# A nanobody against a ribosomal subunit interface protein

The target was a ribosomal subunit interface protein from unclassified Candidatus Peregrinibacteria.

Target sequence: MLVHTHVTNLTAPEKEQFESYLEKKLDRIRVFIEAHYPDKDTVKMDVHIQKHNKHTAFEFEYVLHLPRVHQPLVTSETKHTITEPMDSATEKMEGRLRRHFKKLTRE

Starting nanobody, numbered sequentially along the chain: QVQLQESGGGLVQPGGSLRLSCAASGSTFIPDYMGWYRQDPGKGRELVALINIGGGAAYAGSVKGRFTISRDNAKNTVYLEMSSLKPEDTAVYYCNAVYVDEFLNEDEFWGQGTQVTVSS

This is the structural model for those sequences.
């Protein structure tokens, strides 16, 4: 899985916290992807985090491009801490992936 | 109604091996995913290994090459073969099963956990 990260309006300490925490969350998604796409297929992830100064909110987004899938899978959350939206968006992405693969194997 | 029962935990020396088993009962459906998680006291659960209904398996980076997940769909059972065990593998190991129905509703179930202790 190729990962591109886009950081907007984070301070240096906030960026360090984000990057450290992101590594653990990406591992969960990588395990899921590897269970379905062994070594041959290219999977791309765009990760976005943006701080909104009004009311101090952090918007986090995954944009996941699967091989031979026209539309990317997108999950996004906005919370008042860095890690909460990352947890929520990761959990949502796992659910989107489970439902996506169930559709492909429908009986 | 679905119940997961783990077995195979215990105390082992560094470099040793263990085999965990987990049987799902109380449903006629085959879980779409089965997996193993582990948890240190005071920390969140960490994914160790995942296996899909077709046998596609993947592992956390910290256990790749040492652990092997497999499943027997006829018995609704998942296994974790652990080798080259390290003190940092010490944790409570939890079995996980996820069912996805034809309407894409999800049900997730957890076992009660089995202790694995790697100590010299």
């Amino acid at each position: 899985m190729l990962v591109h990260t886009h950081v907007t309006n984070l301070t240096a300490p906030e960026k360090e916290q984000f990057e450290s925490y992101l590594e653990k969350k990406l591992d969960r998604i990588r395990v899921f992807i590897e269970a379905h796409y062994p070594d041959k297929d290219t999977v791309k992830m765009d990760v976005h985090i943006q701080k909104h100064n009004k009311h101090t909110a952090f918007e986090f987004e995954y944009v996941l491009h699967l091989p031979r899938v026209h539309q990317p899978l997108v999950t996004s959350e906005t919370k008042h801490t860095i890690t909460e939206p990352m947890d929520s968006a990761t959990e949502k992405m796992e659910g989107r992936l489970r439902r996506h693969f169930k559709k492909l194997t429908r009986e | 109604q679905v119940q997961l029962q783990e077995s195979g935990g215990g105390l082992v020396q560094p470099g040793g091996s263990l085999r965990l088993s987990c049987a799902a009962s109380g449903s006629t459906f085959i879980p779409d995913y089965m997996g193993w998680y582990r948890q240190d006291p005071g920390k969140g659960r960490e994914l160790v290994a995942l296996i899909n209904i077709g046998g596609g398996a993947a592992y956390a980076g910290s256990v790749k090459g040492r652990f092997t997940i497999s499943r027997d769909n006829a018995k609704n059972t998942v296994y974790l073969e652990m080798s080259s065990l390290k003190p940092e593998d010490t944790a409570v190991y939890y079995c996980n099963a996820v069912y996805v129905d034809e309407f894409l509703n999800e049900d997730e179930f957890w076992g009660q956990g089995t202790q694995v202790t790697v100590s010299s």

Every structure and outcome here came from computational prediction rather than measurement.

## 1. Gly56Val + Leu104Trp

In the starting design, our baseline, CDR2's Gly56 grazed the target's Ala35, while CDR3's Leu104 rested against its Arg99, Lys102 and Lys103. Bearing both substitutions, the binder was predicted to bind far less strongly. No reliable pose emerged. Both changes added bulk, so crowding was plausible, but I couldn't blame either alone.

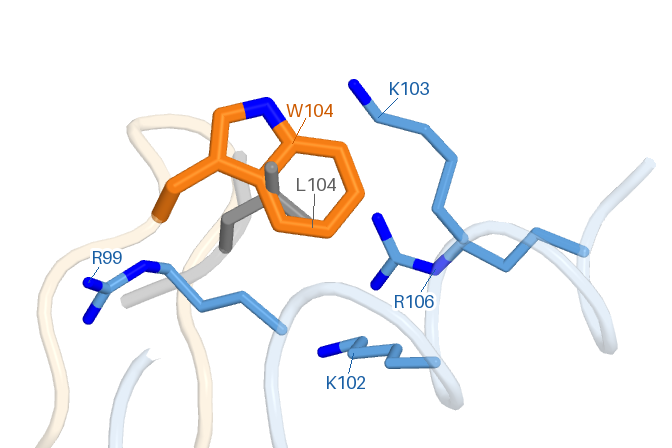
Leu104Trp beside Arg99, Lys102, Lys103 and Arg106, with the old side chain gray, the new one orange and target residues blue. Dashes in these pictures mark polar contacts in a single prediction; a bond that most other predictions lack is treated as absent in the text.

## 2. Leu104Asp

This mutant put an acid in place of the leucine lying against the target's Arg99, Lys102 and Lys103. Predicted affinity went down sharply, and the model found no convincing complex. Why, among so many positive charges? Arginine and lysine have long, greasy stems, and I suspect leucine covered these in a way that short, charged aspartate could not.

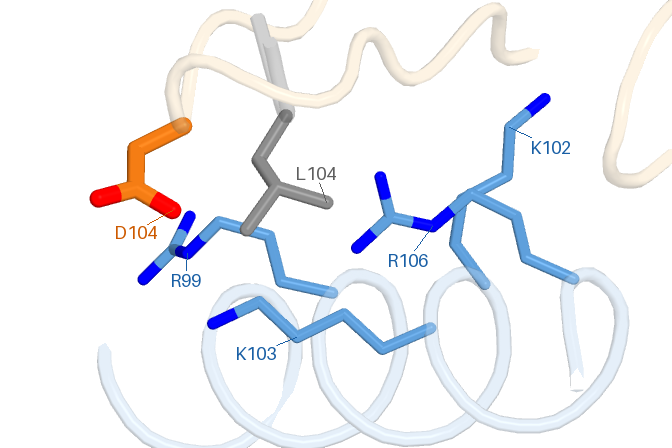
Leu104Asp with the target's Arg99, Lys102, Lys103 and Arg106.

## 3. Tyr33Val + Leu104Gln

CDR1's Tyr33 packed against the target's Phe32, His36 and Arg98 and hydrogen-bonded to His36; Leu104 covered that basic patch. The binder bearing both changes was predicted to stick far worse than the baseline, with no dependable pose. Valine cannot make that hydrogen bond and glutamine is more polar than leucine, so either could have mattered.

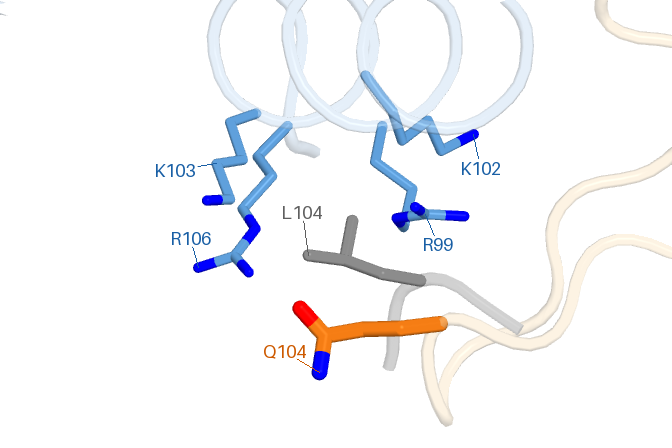
Leu104Gln, overlaid on the earlier design's pose, with the target's Arg99, Lys102, Lys103 and Arg106.

## 4. Tyr33Glu

Here only Tyr33 changed, giving up the ring that met the target's Phe32, His36 and Arg98. The call on predicted binding: far worse. The model could not place this mutant with confidence. Apparently, offering Arg98 a negative charge was not enough to replace the ring's packing and hydrogen bond.

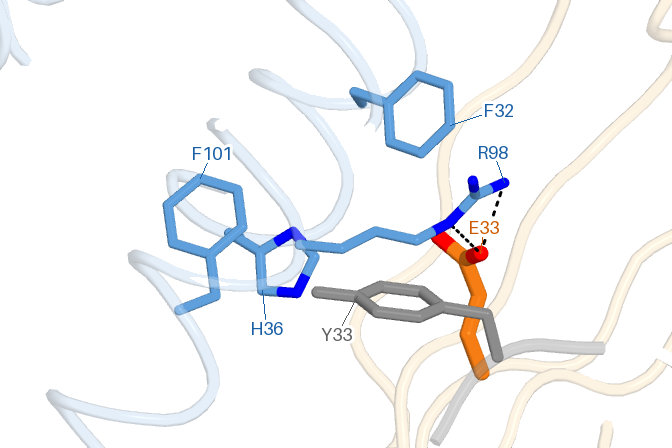
Tyr33Glu with the target's Phe32, His36, Arg98 and Phe101.

## 5. Tyr33Asp + Asn52Ser

This mutant changed the same tyrosine together with CDR2's Asn52, which hydrogen-bonded to the target's Ala35 backbone and both bonded to and packed against His36. I'd call the pair a winner for predicted binding, and it became the baseline.

Asp33 kept a hydrogen bond to His36 and formed a salt bridge with Arg98. Ser52 kept the Ala35 bond and the His36 packing. Elsewhere, the binder's Leu47 reached the target's Phe32, Leu50 reached Ala35, and the Gly61 backbone bonded to Asp27. Perhaps shorter side chains let the surfaces settle closer. Aspartate's advantage over glutamate could have reflected its length, the accompanying serine, or both.

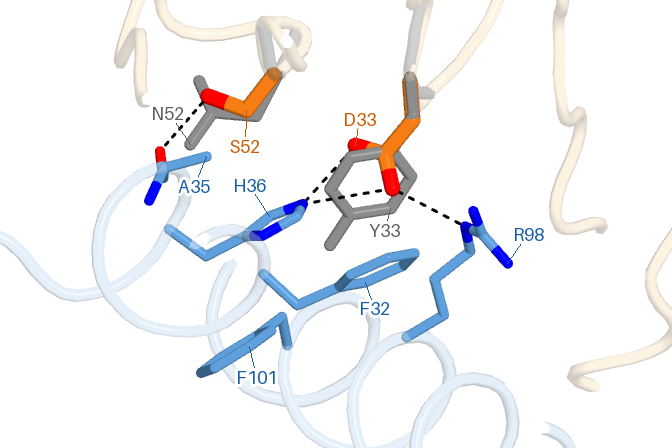
Tyr33Asp + Asn52Ser with the target's Phe32, Ala35, His36, Arg98 and Phe101.

## 6. Glu102Ser

CDR3's Glu102 made a backbone hydrogen bond to the target's Arg106. Bearing serine there, the binder was predicted to bind less strongly. Ser102 only brushed Arg106. Since the lost bond involved the backbone, the effect may have been indirect, through loop shape or weaker attraction to this basic helix.

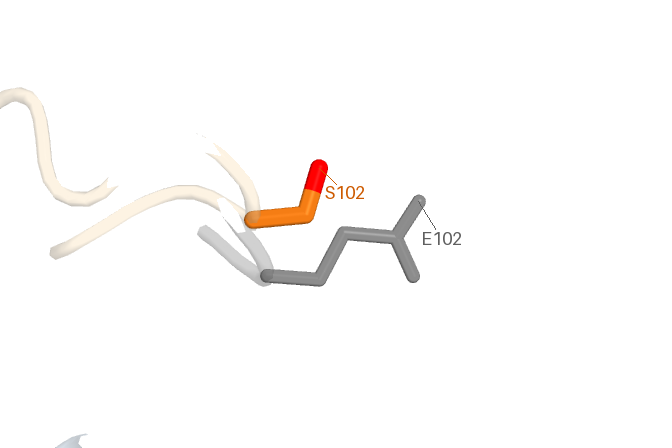
Glu102Ser, with no target residue near enough to be drawn.

## 7. Leu50Phe

CDR2's Leu50 sat against the target's Phe32 and Ala35. Predicted affinity for the phenylalanine variant fell steeply, and no trustworthy pose remained. Both side chains are hydrophobic, so I read this as a matter of shape: the larger, rigid ring probably did not fit.

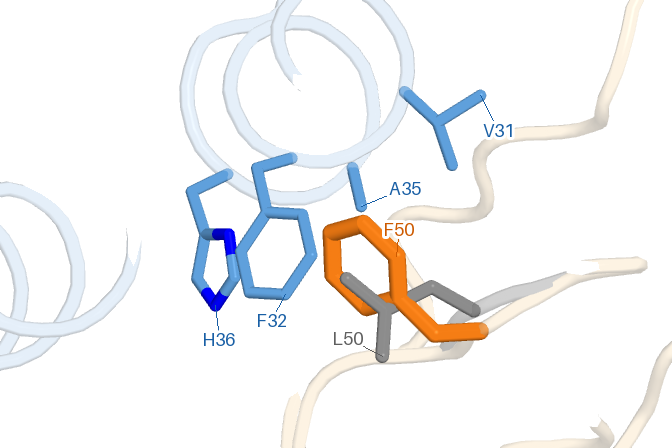
Leu50Phe, overlaid on the earlier design's pose, with the target's Val31, Phe32, Ala35 and His36.

## 8. Gly56Val + Val100Glu

Gly56 lightly touched the target's Ala35, while CDR3's Val100 packed against its Lys102 and hydrogen-bonded to it through the backbone. The binder bearing this pair was predicted to stick far worse than the baseline, without a credible pose. Glutamate may have spoiled a nonpolar contact, but Gly56Val had now appeared in two failed mutants and was equally suspect.

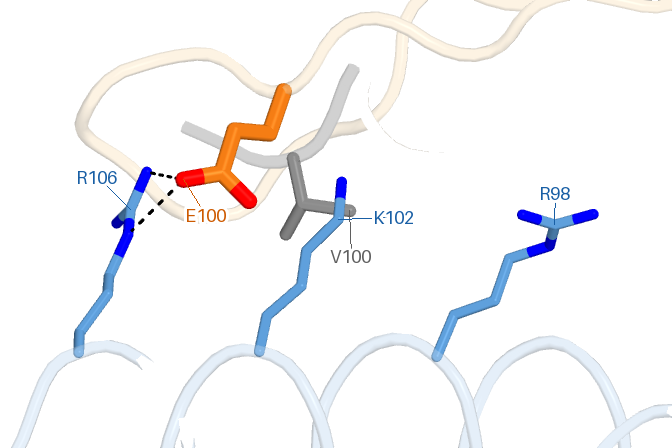
Val100Glu with the target's Arg98, Lys102 and Arg106.

## 9. Phe103Gly

CDR3's Phe103 had no steady contact with the target. The call on predicted binding: about the same, so the baseline stayed. Glycine made no steady contact either. The ring seemed dispensable, even though it sat right next to the sensitive Leu104.

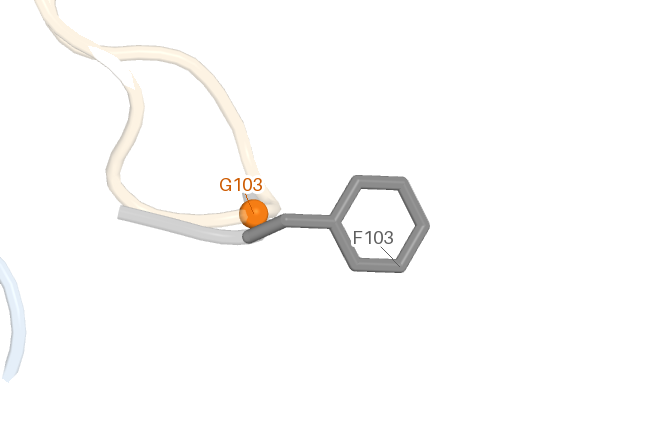
Phe103Gly, with no target residue near enough to be drawn.

## 10. Asp33Ser + Tyr59Phe

Asp33 linked the target's His36 and Arg98, and CDR2's Tyr59 made a backbone hydrogen bond to its Arg30. I'd call this mutant a heavy loser for predicted binding. It had no reliable pose. Serine cannot form the salt bridge, whereas phenylalanine retains the backbone groups, so I suspected position 33, though the changes were not separated.

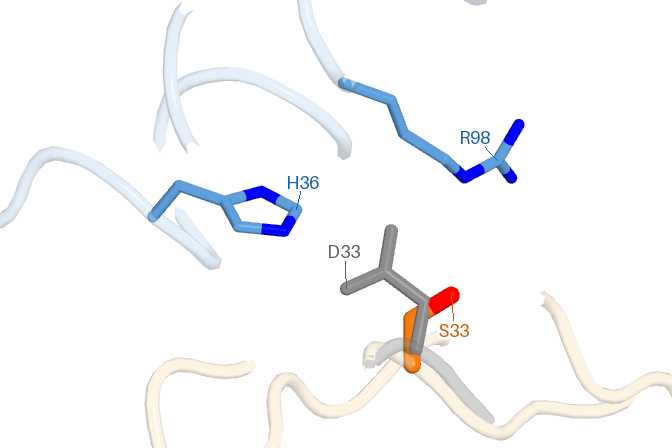
Asp33Ser, overlaid on the earlier design's pose, with the target's His36 and Arg98.

## 11. Val98Glu + Val100Gln

In CDR3, Val98 leaned on the target's Arg98, and Val100 on its Lys102, with a backbone hydrogen bond too. Bearing these substitutions, the binder was expected to bind far less strongly, and the model settled on no convincing arrangement. As with Leu104, nonpolar contact with basic side chains may have been worth more than polar partners for their tips.

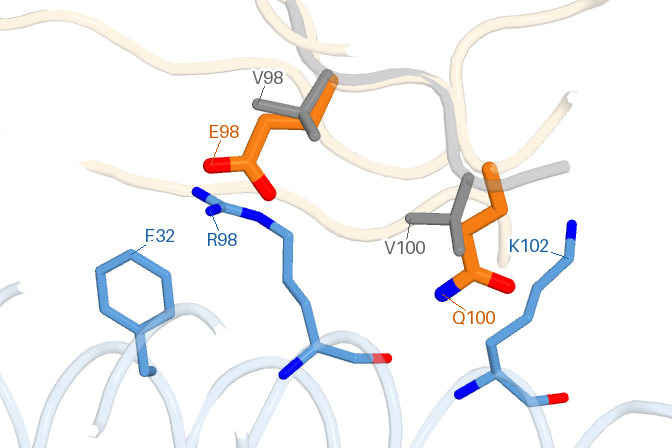
Val98Glu + Val100Gln, overlaid on the earlier design's pose, with the target's Phe32, Arg98 and Lys102.

## 12. Asp33Tyr + Ile53Ser

This mutant restored tyrosine where Asp33 engaged the target's His36 and Arg98, and changed CDR2's Ile53, which had no steady contact. Predicted affinity went down.

Tyr33 recovered its original contacts, without the salt bridge, and Ser53 stayed clear of the target. Meanwhile the binder's Leu47 lost Phe32, Leu50 lost Ala35, and Ser52 lost its bond to the Ala35 backbone. That suggested the ring held neighbouring residues away, although Ser53 could have contributed.

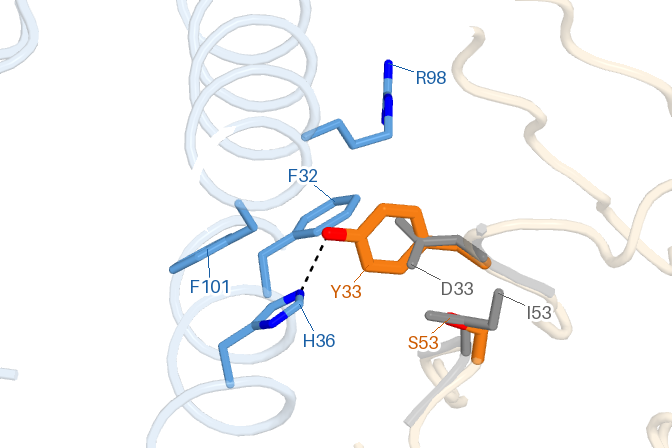
Asp33Tyr + Ile53Ser with the target's Phe32, His36, Arg98 and Phe101.

## 13. Ala58Gly

CDR2's Ala58 packed against the target's Val31, Glu34 and Ala35. The binder bearing glycine there was predicted to stick far better than the baseline, and took its place.

Gly58 only skimmed those residues. The binder's Ser52 traded packing on His36 for Phe101, and its Glu106 stopped packing on Arg98 while keeping the salt bridge. These contacts hardly explained so large a gain. My guess is that losing the methyl group let the binder sit more comfortably against the helix.

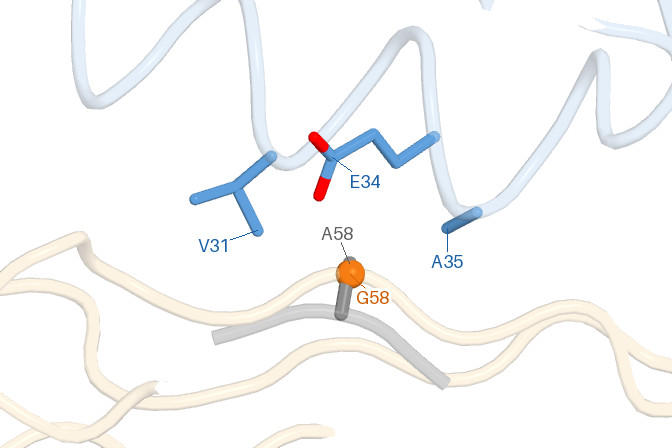
Ala58Gly with the target's Val31, Glu34 and Ala35.

## 14. Ser52Val + Glu106Tyr

Ser52 bonded to the target's Ala35 backbone and touched Phe101; CDR3's Glu106 formed salt bridges with its Arg98 and Arg99. The call on predicted binding: worse.

Val52 packed against His36, and Tyr106 against Gly95 and Arg99. The binder's Asp33 also lost its His36 bond, and Leu50 its Ala35 contact. The new packing apparently could not repay the lost polar interactions.

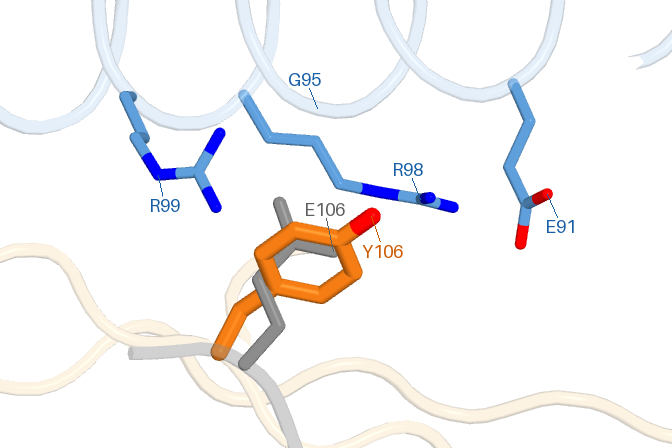
Glu106Tyr with the target's Glu91, Gly95, Arg98 and Arg99.

## 15. Asp32Gln

CDR1's Asp32 packed against the target's Lys102 and formed a salt bridge with it. I'd call the glutamine mutant a loser for predicted binding, by a wide margin.

Gln32 kept the packing but had no charge to offer. Farther away, the binder's Glu106 went from a salt bridge with Arg98 to simple packing, Asp33 stopped packing on Arg98, and Ser52 shifted from Phe101 back to His36. The charge pair probably helped position the whole interface.

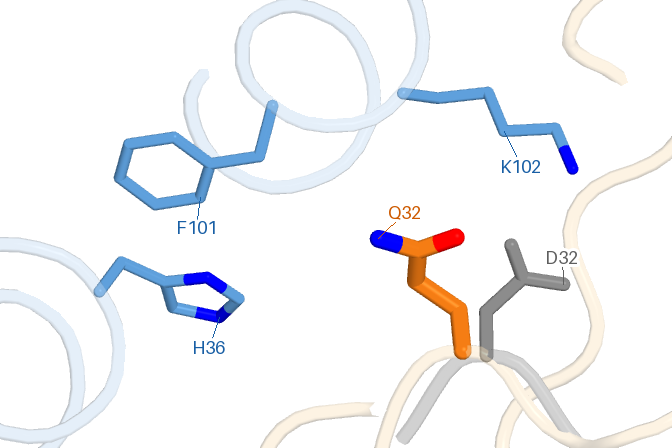
Asp32Gln with the target's His36, Phe101 and Lys102.

## 16. Gly58Met + Glu106His

Gly58 skimmed the target's Val31, Glu34 and Ala35, while Glu106 paired with its Arg98 and Arg99. Bearing both substitutions, the binder was predicted to bind far less strongly, with no dependable pose. Methionine added bulk where even alanine had seemed too large, and histidine removed the negative charge; either might have sufficed.

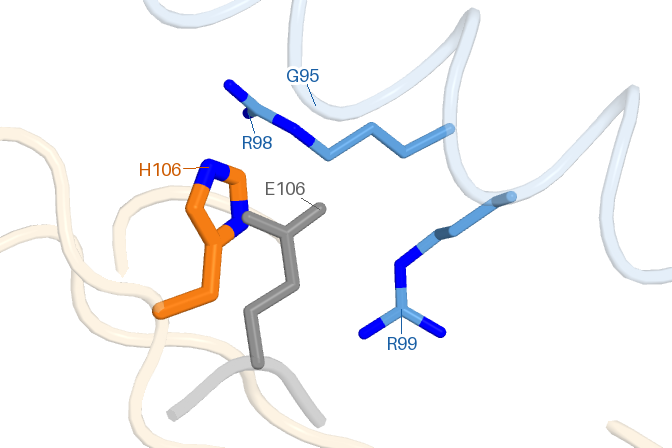
Glu106His with the target's Gly95, Arg98 and Arg99.

## 17. Asp33Trp + Asp101Tyr

Asp33 held the target's His36 and Arg98, whereas CDR3's Asp101 just grazed its Arg106. Predicted affinity for this variant dropped a long way.

Trp33 spread across the target's Phe32, Ala35, His36, Arg98 and Phe101, but without the hydrogen bond or salt bridge, and Tyr101 made no steady contact. The binder's Leu50 gained Val31 and Val100 gained Arg99, yet the Leu47, Leu50 and Ser52 contacts lost with Asp33Tyr + Ile53Ser vanished again. A large ring may have propped the surfaces apart, and removing two acids may also have hurt.

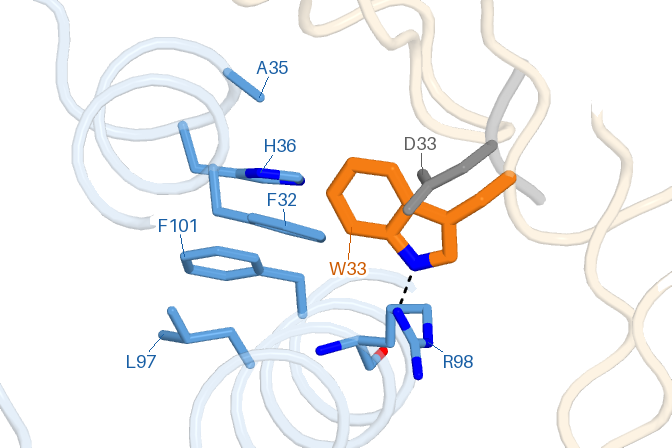
Asp33Trp with the target's Phe32, Ala35, His36, Leu97, Arg98 and Phe101.

## What this target wants

The best design carried Tyr33Asp + Asn52Ser + Ala58Gly. It was predicted to bind far better than the start, with a confidently modelled interface.

Final sequence: QVQLQESGGGLVQPGGSLRLSCAASGSTFIPDDMGWYRQDPGKGRELVALISIGGGAGYAGSVKGRFTISRDNAKNTVYLEMSSLKPEDTAVYYCNAVYVDEFLNEDEFWGQGTQVTVSS

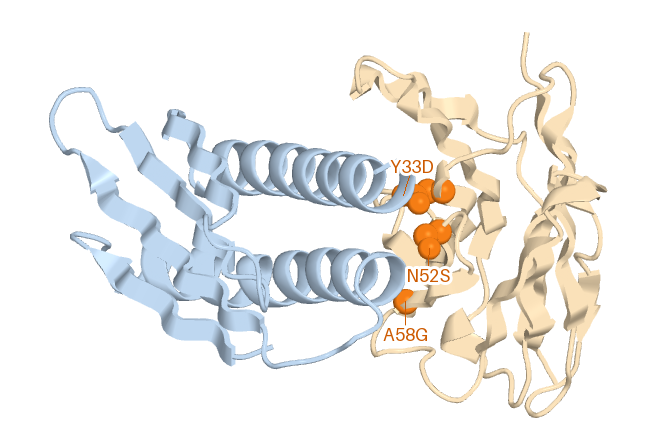
The final complex, target pale blue and binder pale orange, with side chains that differ from the start as orange spheres.

Along the target's basic helix, the predictions favored acids at particular binder positions: Asp32 for Lys102, Asp33 for Arg98 and nearby His36, and Glu106 for Arg98 and Arg99, with Glu102 also worth keeping. Between these they favored nonpolar Val98, Val100 and Leu104, probably to cover the arginine and lysine stems.

Against the target's helix from Asp27 to His36, they favored a close fit from the binder: leucines at 47 and 50, serine at 52 bonding to the Ala35 backbone, and glycine at 58. Backbone bonds from Tyr59 and Gly61, and Lys64's salt bridge to the target's Glu34, completed that side.

The predictions argued against extra bulk at 50 and 58, probably against large rings at 33, and against neutralizing Asp32. Above all, they warned against adding acids wherever this target looks positive, since a well-placed leucine could be worth far more.